Biochemist: The target is a death-on-curing family protein from Betaproteobacteria, and the binder is a nanobody.

Target sequence: MLFITMQDILLMHGVLINRFGGSPGLRDKASLEAALMRPQSGYYPDVISQAAALFESLIINHPFIDGNKRIAFAAMDTFLRINNKKLNTDSIEAYRQIMHMFKAQELKFDHIDAWLRTICK

Starting nanobody: QLQLVESGGGLVQAGGSMRLSCAASGSIINAAMGWHRQAPGKQRELVAAILIGFTVIDDSVKGRFTISRDNTKNTVYLQMNSLKVEDTAVYYCARYGLEDDEVEVYWGQGTQVTVSS

Predicted complex (target, then binder):
């Protein structure tokens, strides 16, 4: 089982800010560390539930100045890939689903976990 | 002390293909690497970046360019297909590092790509 490190996510975030714009920087380092540790707690039984927890924690903890939704998805997707899982969706459809859950106030662990199980192989 | 050496650039006709290489003087395992380009009179822009299972491709080249890495050769590649005149630029290899939790970019010297119609 491989996990996203602090170094990994900081570099990923920097690349995403360079690509898409926004203010660089970490608003709350401790909240980022907590989000990265949540999948490692032993509470989540499989790779998919760990990925959902990582995504939700990054969204809730909001550790960066900008790009928090974008880094949350990138980290979740990367976590799945390094643990031999692949999302069977394109980025436009994934964005649409995330925004739908966000607007409906359903961007929470249970909904994220259920969604991932429909598109992960 | 880190060195990034780009190669593979040159002249190519529109519709053609070209592969750029970036040889690093040290290990690129777990490194964030990328390609940027700068056309005459324009700012340097991200083309593609790669880190472990994470890849970014600019929309203007999506479906035409592919970034890849060979960790045993400490080399990052940019495969460019279906080249267009607007892809004409100096292409720079980039390594993204951290200083005090802030991202810093180390650049290669660049390689010219010229696409003729």
């Amino acid at each position: 089982m491989l996990f996203i490190t602090m170094q990994d996510i900081l570099l990923m975030h920097g690349v995403l800010i360079n690509r898409f714009g926004g203010s660089p920087g970490l608003r709350d380092k401790a909240s980022l560390e907590a989000a990265l540790m949540r999948p490692q707690s032993g509470y989540y039984p499989d790779v998919i539930s760990q990925a959902a927890a990582l995504f939700e924690s990054l969204i809730i903890n909001h550790p960066f100045i900008d790009g928090n939704k974008r880094i949350a998805f990138a980290a979740m997707d990367t976590f799945l890939r390094i643990n031999n899982k692949k999302l069977n969706t394109d980025s436009i459809e994934a964005y649409r689903q995330i925004m739908h859950m966000f607007k409906a106030q359903e961007l929470k662990f249970d909904h994220i976990d259920a969604w991932l199980r429909t598109i992960c192989k | 002390q880190l060195q990034l050496v780009e190669s593979g650039g040159g002249l190519v006709q529109a519709g053609g293909s070209m592969r750029l290489s970036c040889a690093a003087s040290g290990s690129i395992i777990n490194a964030a690497m990328g390609w940027h380009r700068q056309a005459p009179g324009k700012q340097r822009e991200l083309v593609a970046a790669i880190l472990i299972g994470f890849t970014v491709i600019d929309d203007s080249v999506k479906g035409r360019f592919t970034i890849s890495r060979d960790n045993t050769k400490n080399t990052v590649y940019l495969q460019m297909n279906s080249l267009k005149v607007e892809d004409t630029a100096v292409y720079y290899c980039a390594r993204y590092g951290l200083e005090d939790d802030e991202v810093e970019v180390y650049w290669g010297q660049g390689t010219q790509v010229t696409v003729s119609s």

Where does the nanobody sit?

Structural biologist: On a helical surface that includes target residues Q7 to R19, K29, and A74 to I82. Numbering is sequential along each chain, with no antibody scheme. The structures are computer models, and every effect on binding is predicted from them rather than measured.

Biochemist: The binder's L51, in CDR2, rests against target D8 and M12. How does L51→K affect recognition?

Structural biologist: Predicted recognition suffers badly, so the starting design remains the incumbent, our running best. The variant has no reliable placement. Lysine could in principle pair with D8, but burying its charge beside M12 may cost too much.

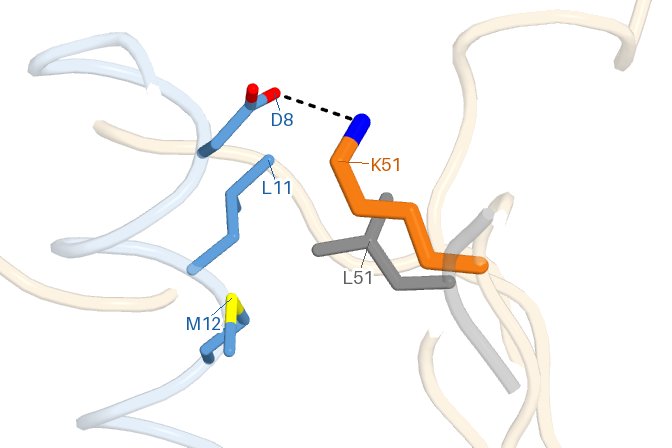
L51→K with target D8, L11 and M12, showing the old side chain in gray, the new one in orange and target residues in blue. Here and below, any dashes link polar atoms that lie close in one sampled model; only those that persist from model to model count as bonds in the text.

Biochemist: Do A31→S in CDR1 and I57→Y in CDR2 together do anything to binding? A31 has no steady contact, and I57 grazes target R19.

Structural biologist: Yes, they strengthen predicted binding, and both carry forward. S31 brushes target L11, and Y57 makes a backbone hydrogen bond to R19, while the binder's D58 loses its salt bridge to that arginine. The loop may sit better, but neither swap can take the credit alone.

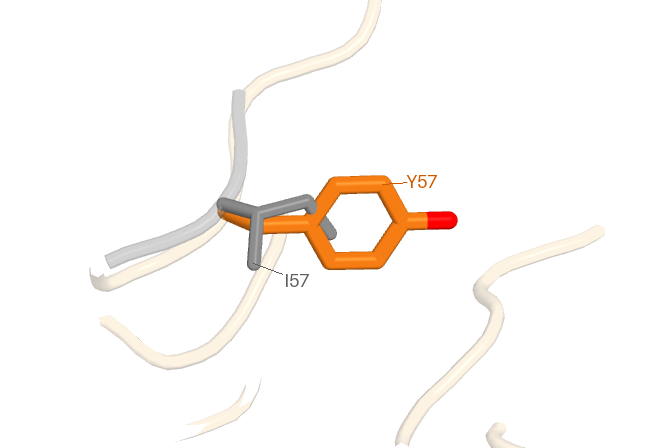
I57→Y, with no target residue close enough to be drawn.

Biochemist: Could Y57→D with V103→I cost the binder some grip? Y57 has that backbone bond, and V103, in CDR3, lies against target G14.

Structural biologist: Yes, the modelled grip loosens, and the incumbent stays. D57 keeps the backbone bond and I103 still meets G14, so the contacts don't explain the loss.

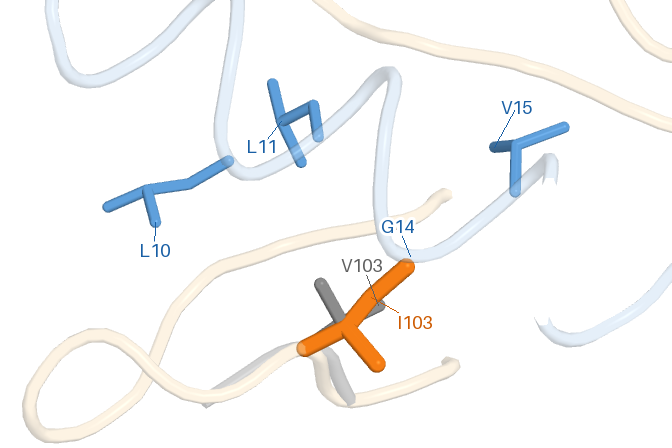
V103→I with target L10, L11, G14 and V15.

Biochemist: G53 in CDR2 skims target T78, R81 and I82. What does G53→A do to recognition?

Structural biologist: Recognition is predicted to suffer greatly, and the swap is set aside. No dependable pose emerges, so there are no contacts to explain why.

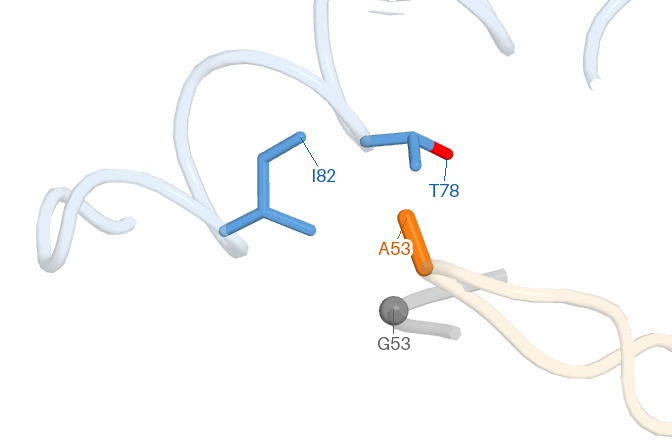
G53→A laid onto the earlier design's pose, with target T78 and I82.

Biochemist: V105 in CDR3 has no consistent target contact. Does V105→L affect binding at all?

Structural biologist: Yes, computed binding strengthens, and this becomes the incumbent. L105 just reaches target N18. The longer side chain may fill out the interface edge or support CDR3, though so light a contact is a thin explanation.

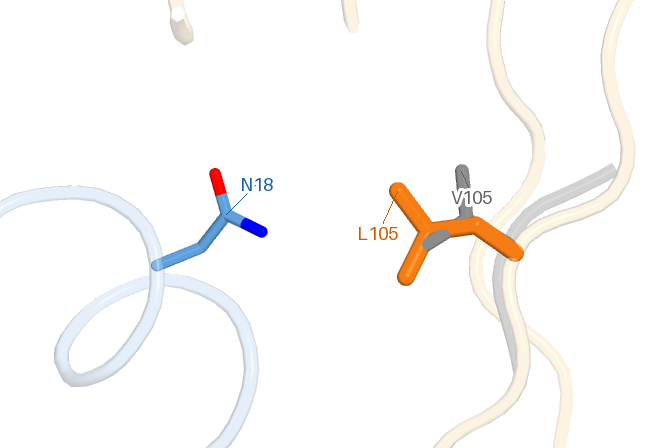
V105→L with target N18.

Biochemist: With L105 in place, could G53→A cost some grip? The glycine still only skims target T78, R81 and I82.

Structural biologist: No, the predicted grip tightens, and A53 is kept. It settles against R81, so its methyl group may fill a small gap. The two G53→A variants differ only at binder position 105, which suggests that background matters, although the contacts don't show how.

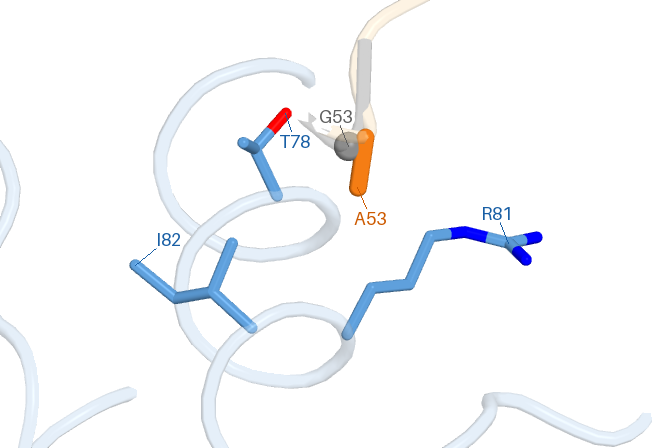
G53→A with target T78, R81 and I82.

Biochemist: Help me understand how F54→L with E102→Y affects recognition. F54 in CDR2 nestles among target M12, V15, L16, A74 and T78, while E102 in CDR3 has no steady partner.

Structural biologist: Predicted recognition falls sharply, and neither swap is kept. The pose shifts: L54 meets target D8 and I82, with a backbone hydrogen bond to D8, and Y102 grazes target P24 and G25. Binder A32 and L51 gain target L11 and M12, respectively, but L46 leaves target R19, A49 leaves V15, and I52 trades T78 for target Q7. Losing the ring may unseat CDR2, though either swap could contribute.

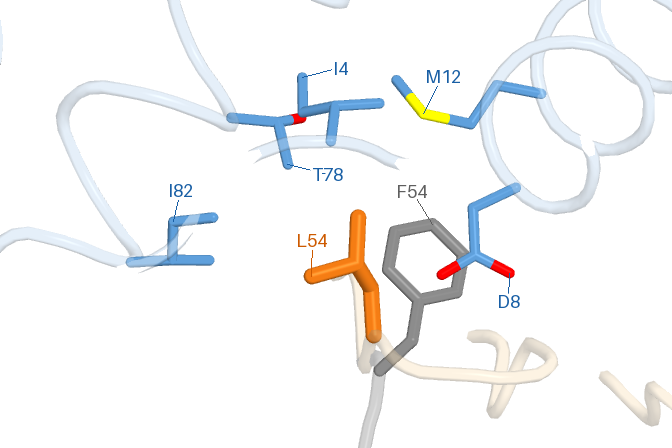
F54→L, with the old binder laid onto the new pose, beside target I4, D8, M12, T78 and I82.

Biochemist: Y96 in CDR3 leans on target V15. Does Y96→I do anything to binding?

Structural biologist: Yes, it greatly weakens predicted binding, so tyrosine stays. I96 touches target L11 and V15, but the binder moves, parting I52 from target T78 and V103 from target G14, and breaking Y57's bond to target R19. A shorter, branched side chain apparently cannot support the same orientation.

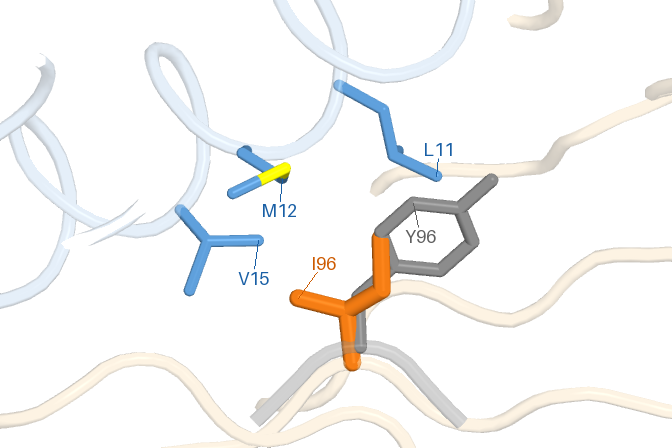
Y96→I, with the old binder laid onto the new pose, beside target L11, M12 and V15.

Biochemist: A32 in CDR1 lightly touches target L11 and V15. Could A32→R cost some grip?

Structural biologist: Yes, the expected grip loosens drastically, and the incumbent holds. The model finds no convincing pose. A long, charged side chain probably fits poorly against this nonpolar stretch of helix.

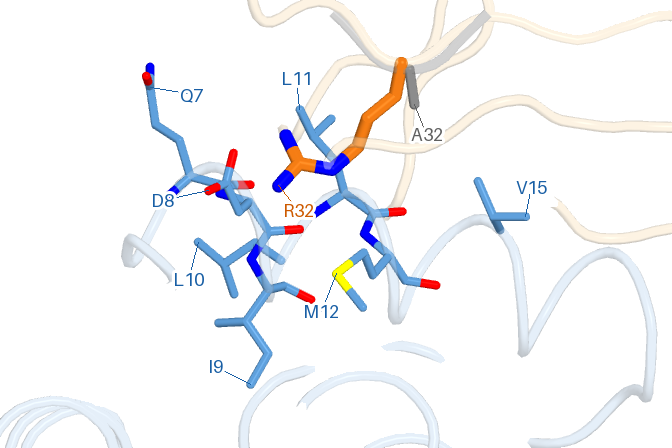
A32→R laid onto the earlier design's pose, with target Q7 through M12 and V15.

Biochemist: And how does recognition respond to A32→Y, replacing that same alanine beside target L11 and V15?

Structural biologist: It suffers heavily in the prediction, so alanine stays. Y32 presses on target L11 and M12, but binder L51 moves from target D8 to M12 and V15, and binder F54 loses V15. The ring seems to crowd its neighbours, making size a plausible problem for both replacements.

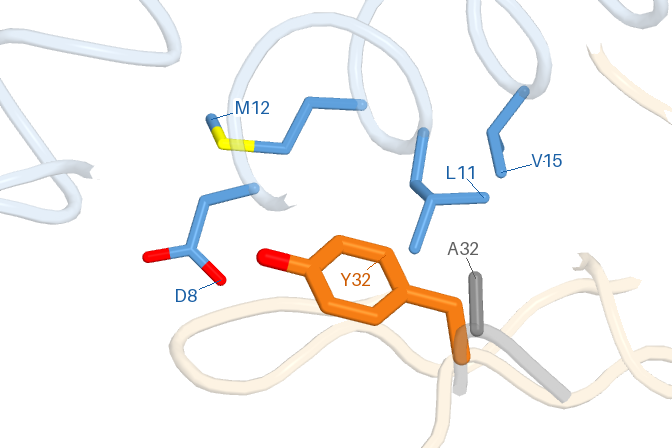
A32→Y with target D8, L11, M12 and V15.

Biochemist: V56 in CDR2 contacts target V15 and R19. Does V56→D change binding at all?

Structural biologist: Not really, it's predicted to be about neutral, and the incumbent keeps valine. D56 stays against R19 and forms a salt bridge with it, while binder Y96 gains target G14. However, the V15 contact goes, and binder K62 sits near the like-charged R19. The gains and costs may cancel.

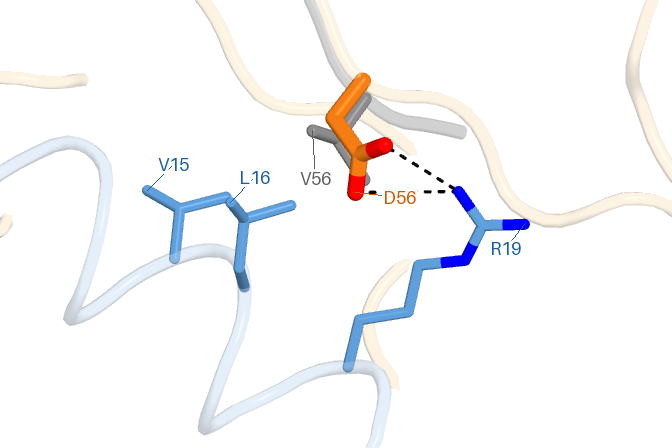
V56→D with target V15, L16 and R19.

Biochemist: Could Y96→G, at the tyrosine lying on target V15, cost the binder some grip?

Structural biologist: Yes, the modelled grip is far looser, and the swap is dropped. No trustworthy pose remains. Glycine removes the side chain and frees the backbone; together with the isoleucine result, this suggests that the tyrosine's size and shape matter.

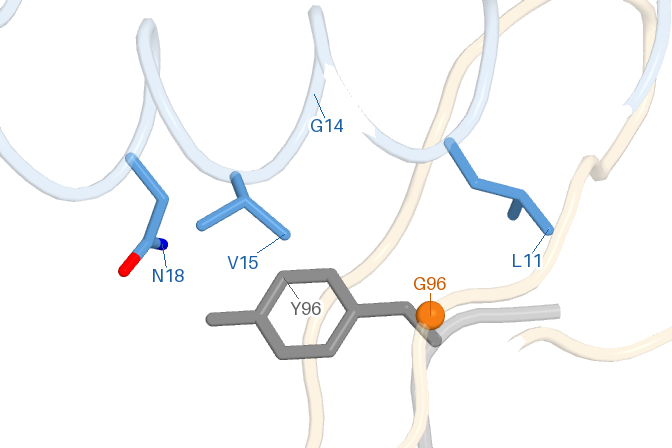
Y96→G with target L11, G14, V15 and N18.

Biochemist: What happens to recognition with A53→I and F54→L together? A53 rests on target R81, and F54 on target M12, V15, L16, A74 and T78.

Structural biologist: Computed recognition suffers, and neither carries forward. I53 reaches T78 as well as R81, but L54 retains only M12. Binder L51 trades target D8 for M12, and binder I52 picks up D8. Thinner packing at position 54 may be responsible, but this pair cannot establish that.

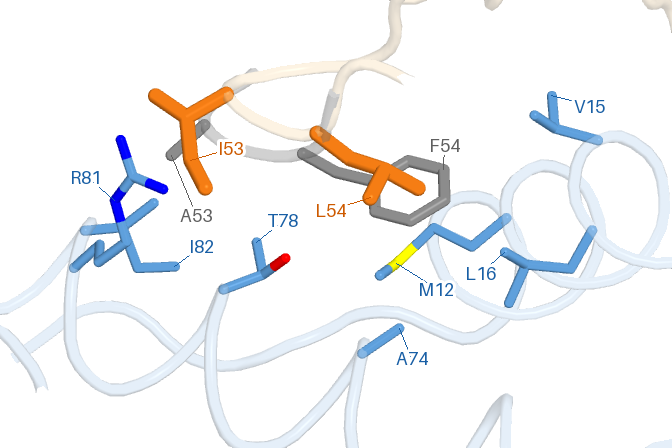
A53→I and F54→L with target M12, V15, L16, A74, T78, R81 and I82.

Biochemist: Does F54→L alone, with the ring starting in that same pocket, do anything to binding?

Structural biologist: Yes, it weakens predicted binding, so F54 stays. Leucine holds target M12 and L16 but loses V15, A74 and T78, and binder L51 and I52 rearrange as before. This swap is enough for a loss on its own, probably because leucine cannot span the two helical segments as the ring does.

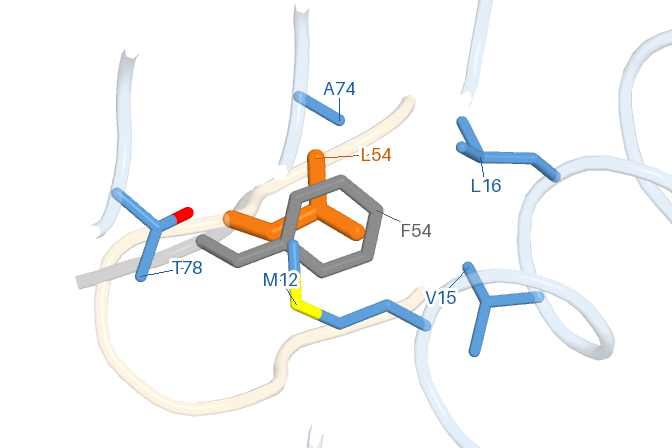
F54→L with target M12, V15, L16, A74 and T78.

Biochemist: The binder's L105 only brushes target N18. Could L105→T cost any grip?

Structural biologist: Yes, the predicted grip loosens severely, and leucine is retained. The variant has no reliable placement. Threonine and valine both branch close to the backbone and both trail leucine, and threonine is also polar. An effect on CDR3's shape is plausible, since the N18 contact hardly explains so much.

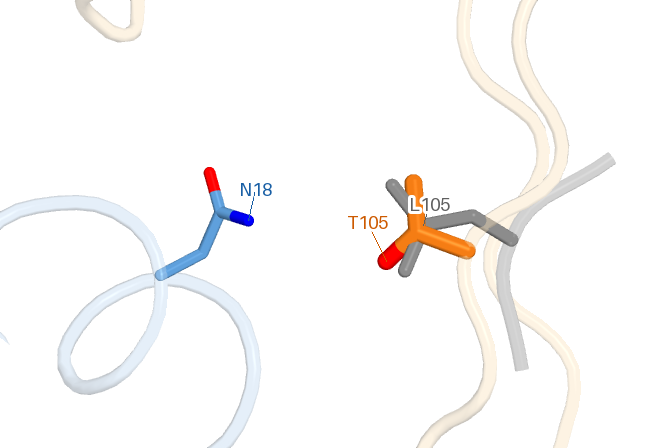
L105→T with target N18.

Biochemist: I52 in CDR2 sits against target T78. How does I52→F bear on recognition?

Structural biologist: Predicted recognition looks essentially the same, and the incumbent stands. F52 lies against target D8 instead, perhaps exchanging one contact for another of similar worth.

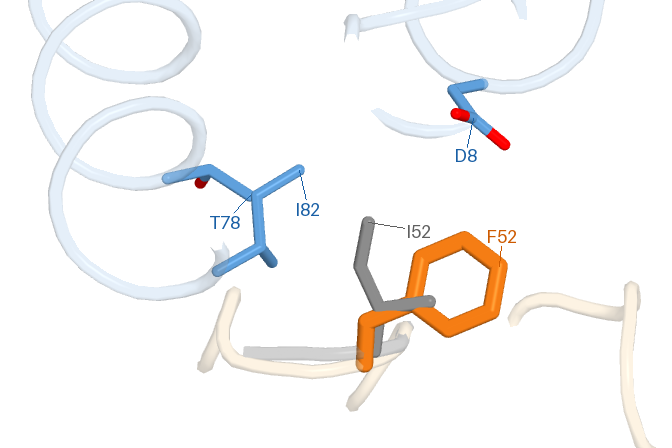
I52→F with target D8, T78 and I82.

Biochemist: L98 in CDR3 tucks against target Q7, L10 and L11. Does L98→H do anything to binding?

Structural biologist: Yes, expected binding is much weaker, and the swap is left out. No credible pose appears. A flat, polar histidine is probably a poor partner for the two target leucines.

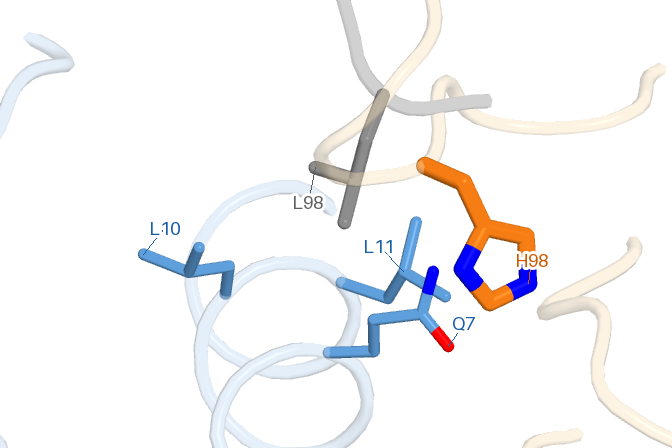
L98→H laid onto the earlier design's pose, with target Q7, L10 and L11.

Biochemist: Which design ranks best overall?

Structural biologist: The one carrying A31→S, G53→A, I57→Y and V105→L. Its predicted binding is far better than the start's, and its interface is modelled with confidence.

Final nanobody: QLQLVESGGGLVQAGGSMRLSCAASGSIINSAMGWHRQAPGKQRELVAAILIAFTVYDDSVKGRFTISRDNTKNTVYLQMNSLKVEDTAVYYCARYGLEDDEVELYWGQGTQVTVSS

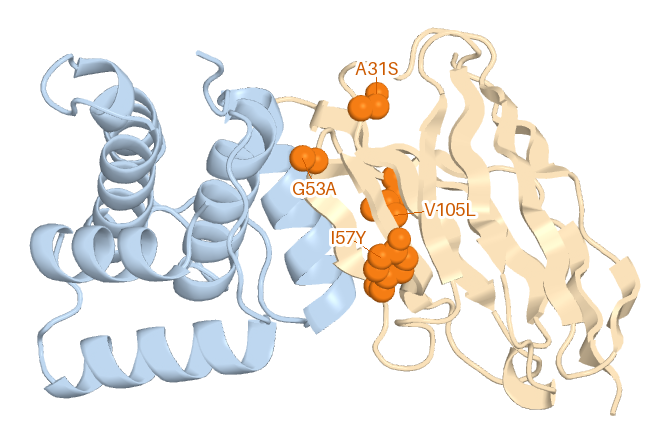
The final complex, with the target in pale blue, the binder in pale orange and side chains that differ from the start as orange spheres.

Biochemist: So what does this target want from a binder?

Structural biologist: The predictions favor a closely fitted, largely nonpolar centre. On the binder, that means aromatic F54 spanning target M12, V15, L16, A74 and T78, aromatic Y96 on target V15, and leucines at 51 and 98 around target L11. Polar contacts flank it: binder D59 and Y57 engage target R19 through a salt bridge and a backbone hydrogen bond, and binder D101 pairs with target K29.

They also favor a small residue at binder position 32, leucine at 105 and, with that leucine present, alanine at 53. Phenylalanine at 52 and aspartate at 56 are tolerated without gain. They argue against bulk at 32, losing the rings at 54 or 96, and charged or polar replacements for the leucines at 51, 98 and 105.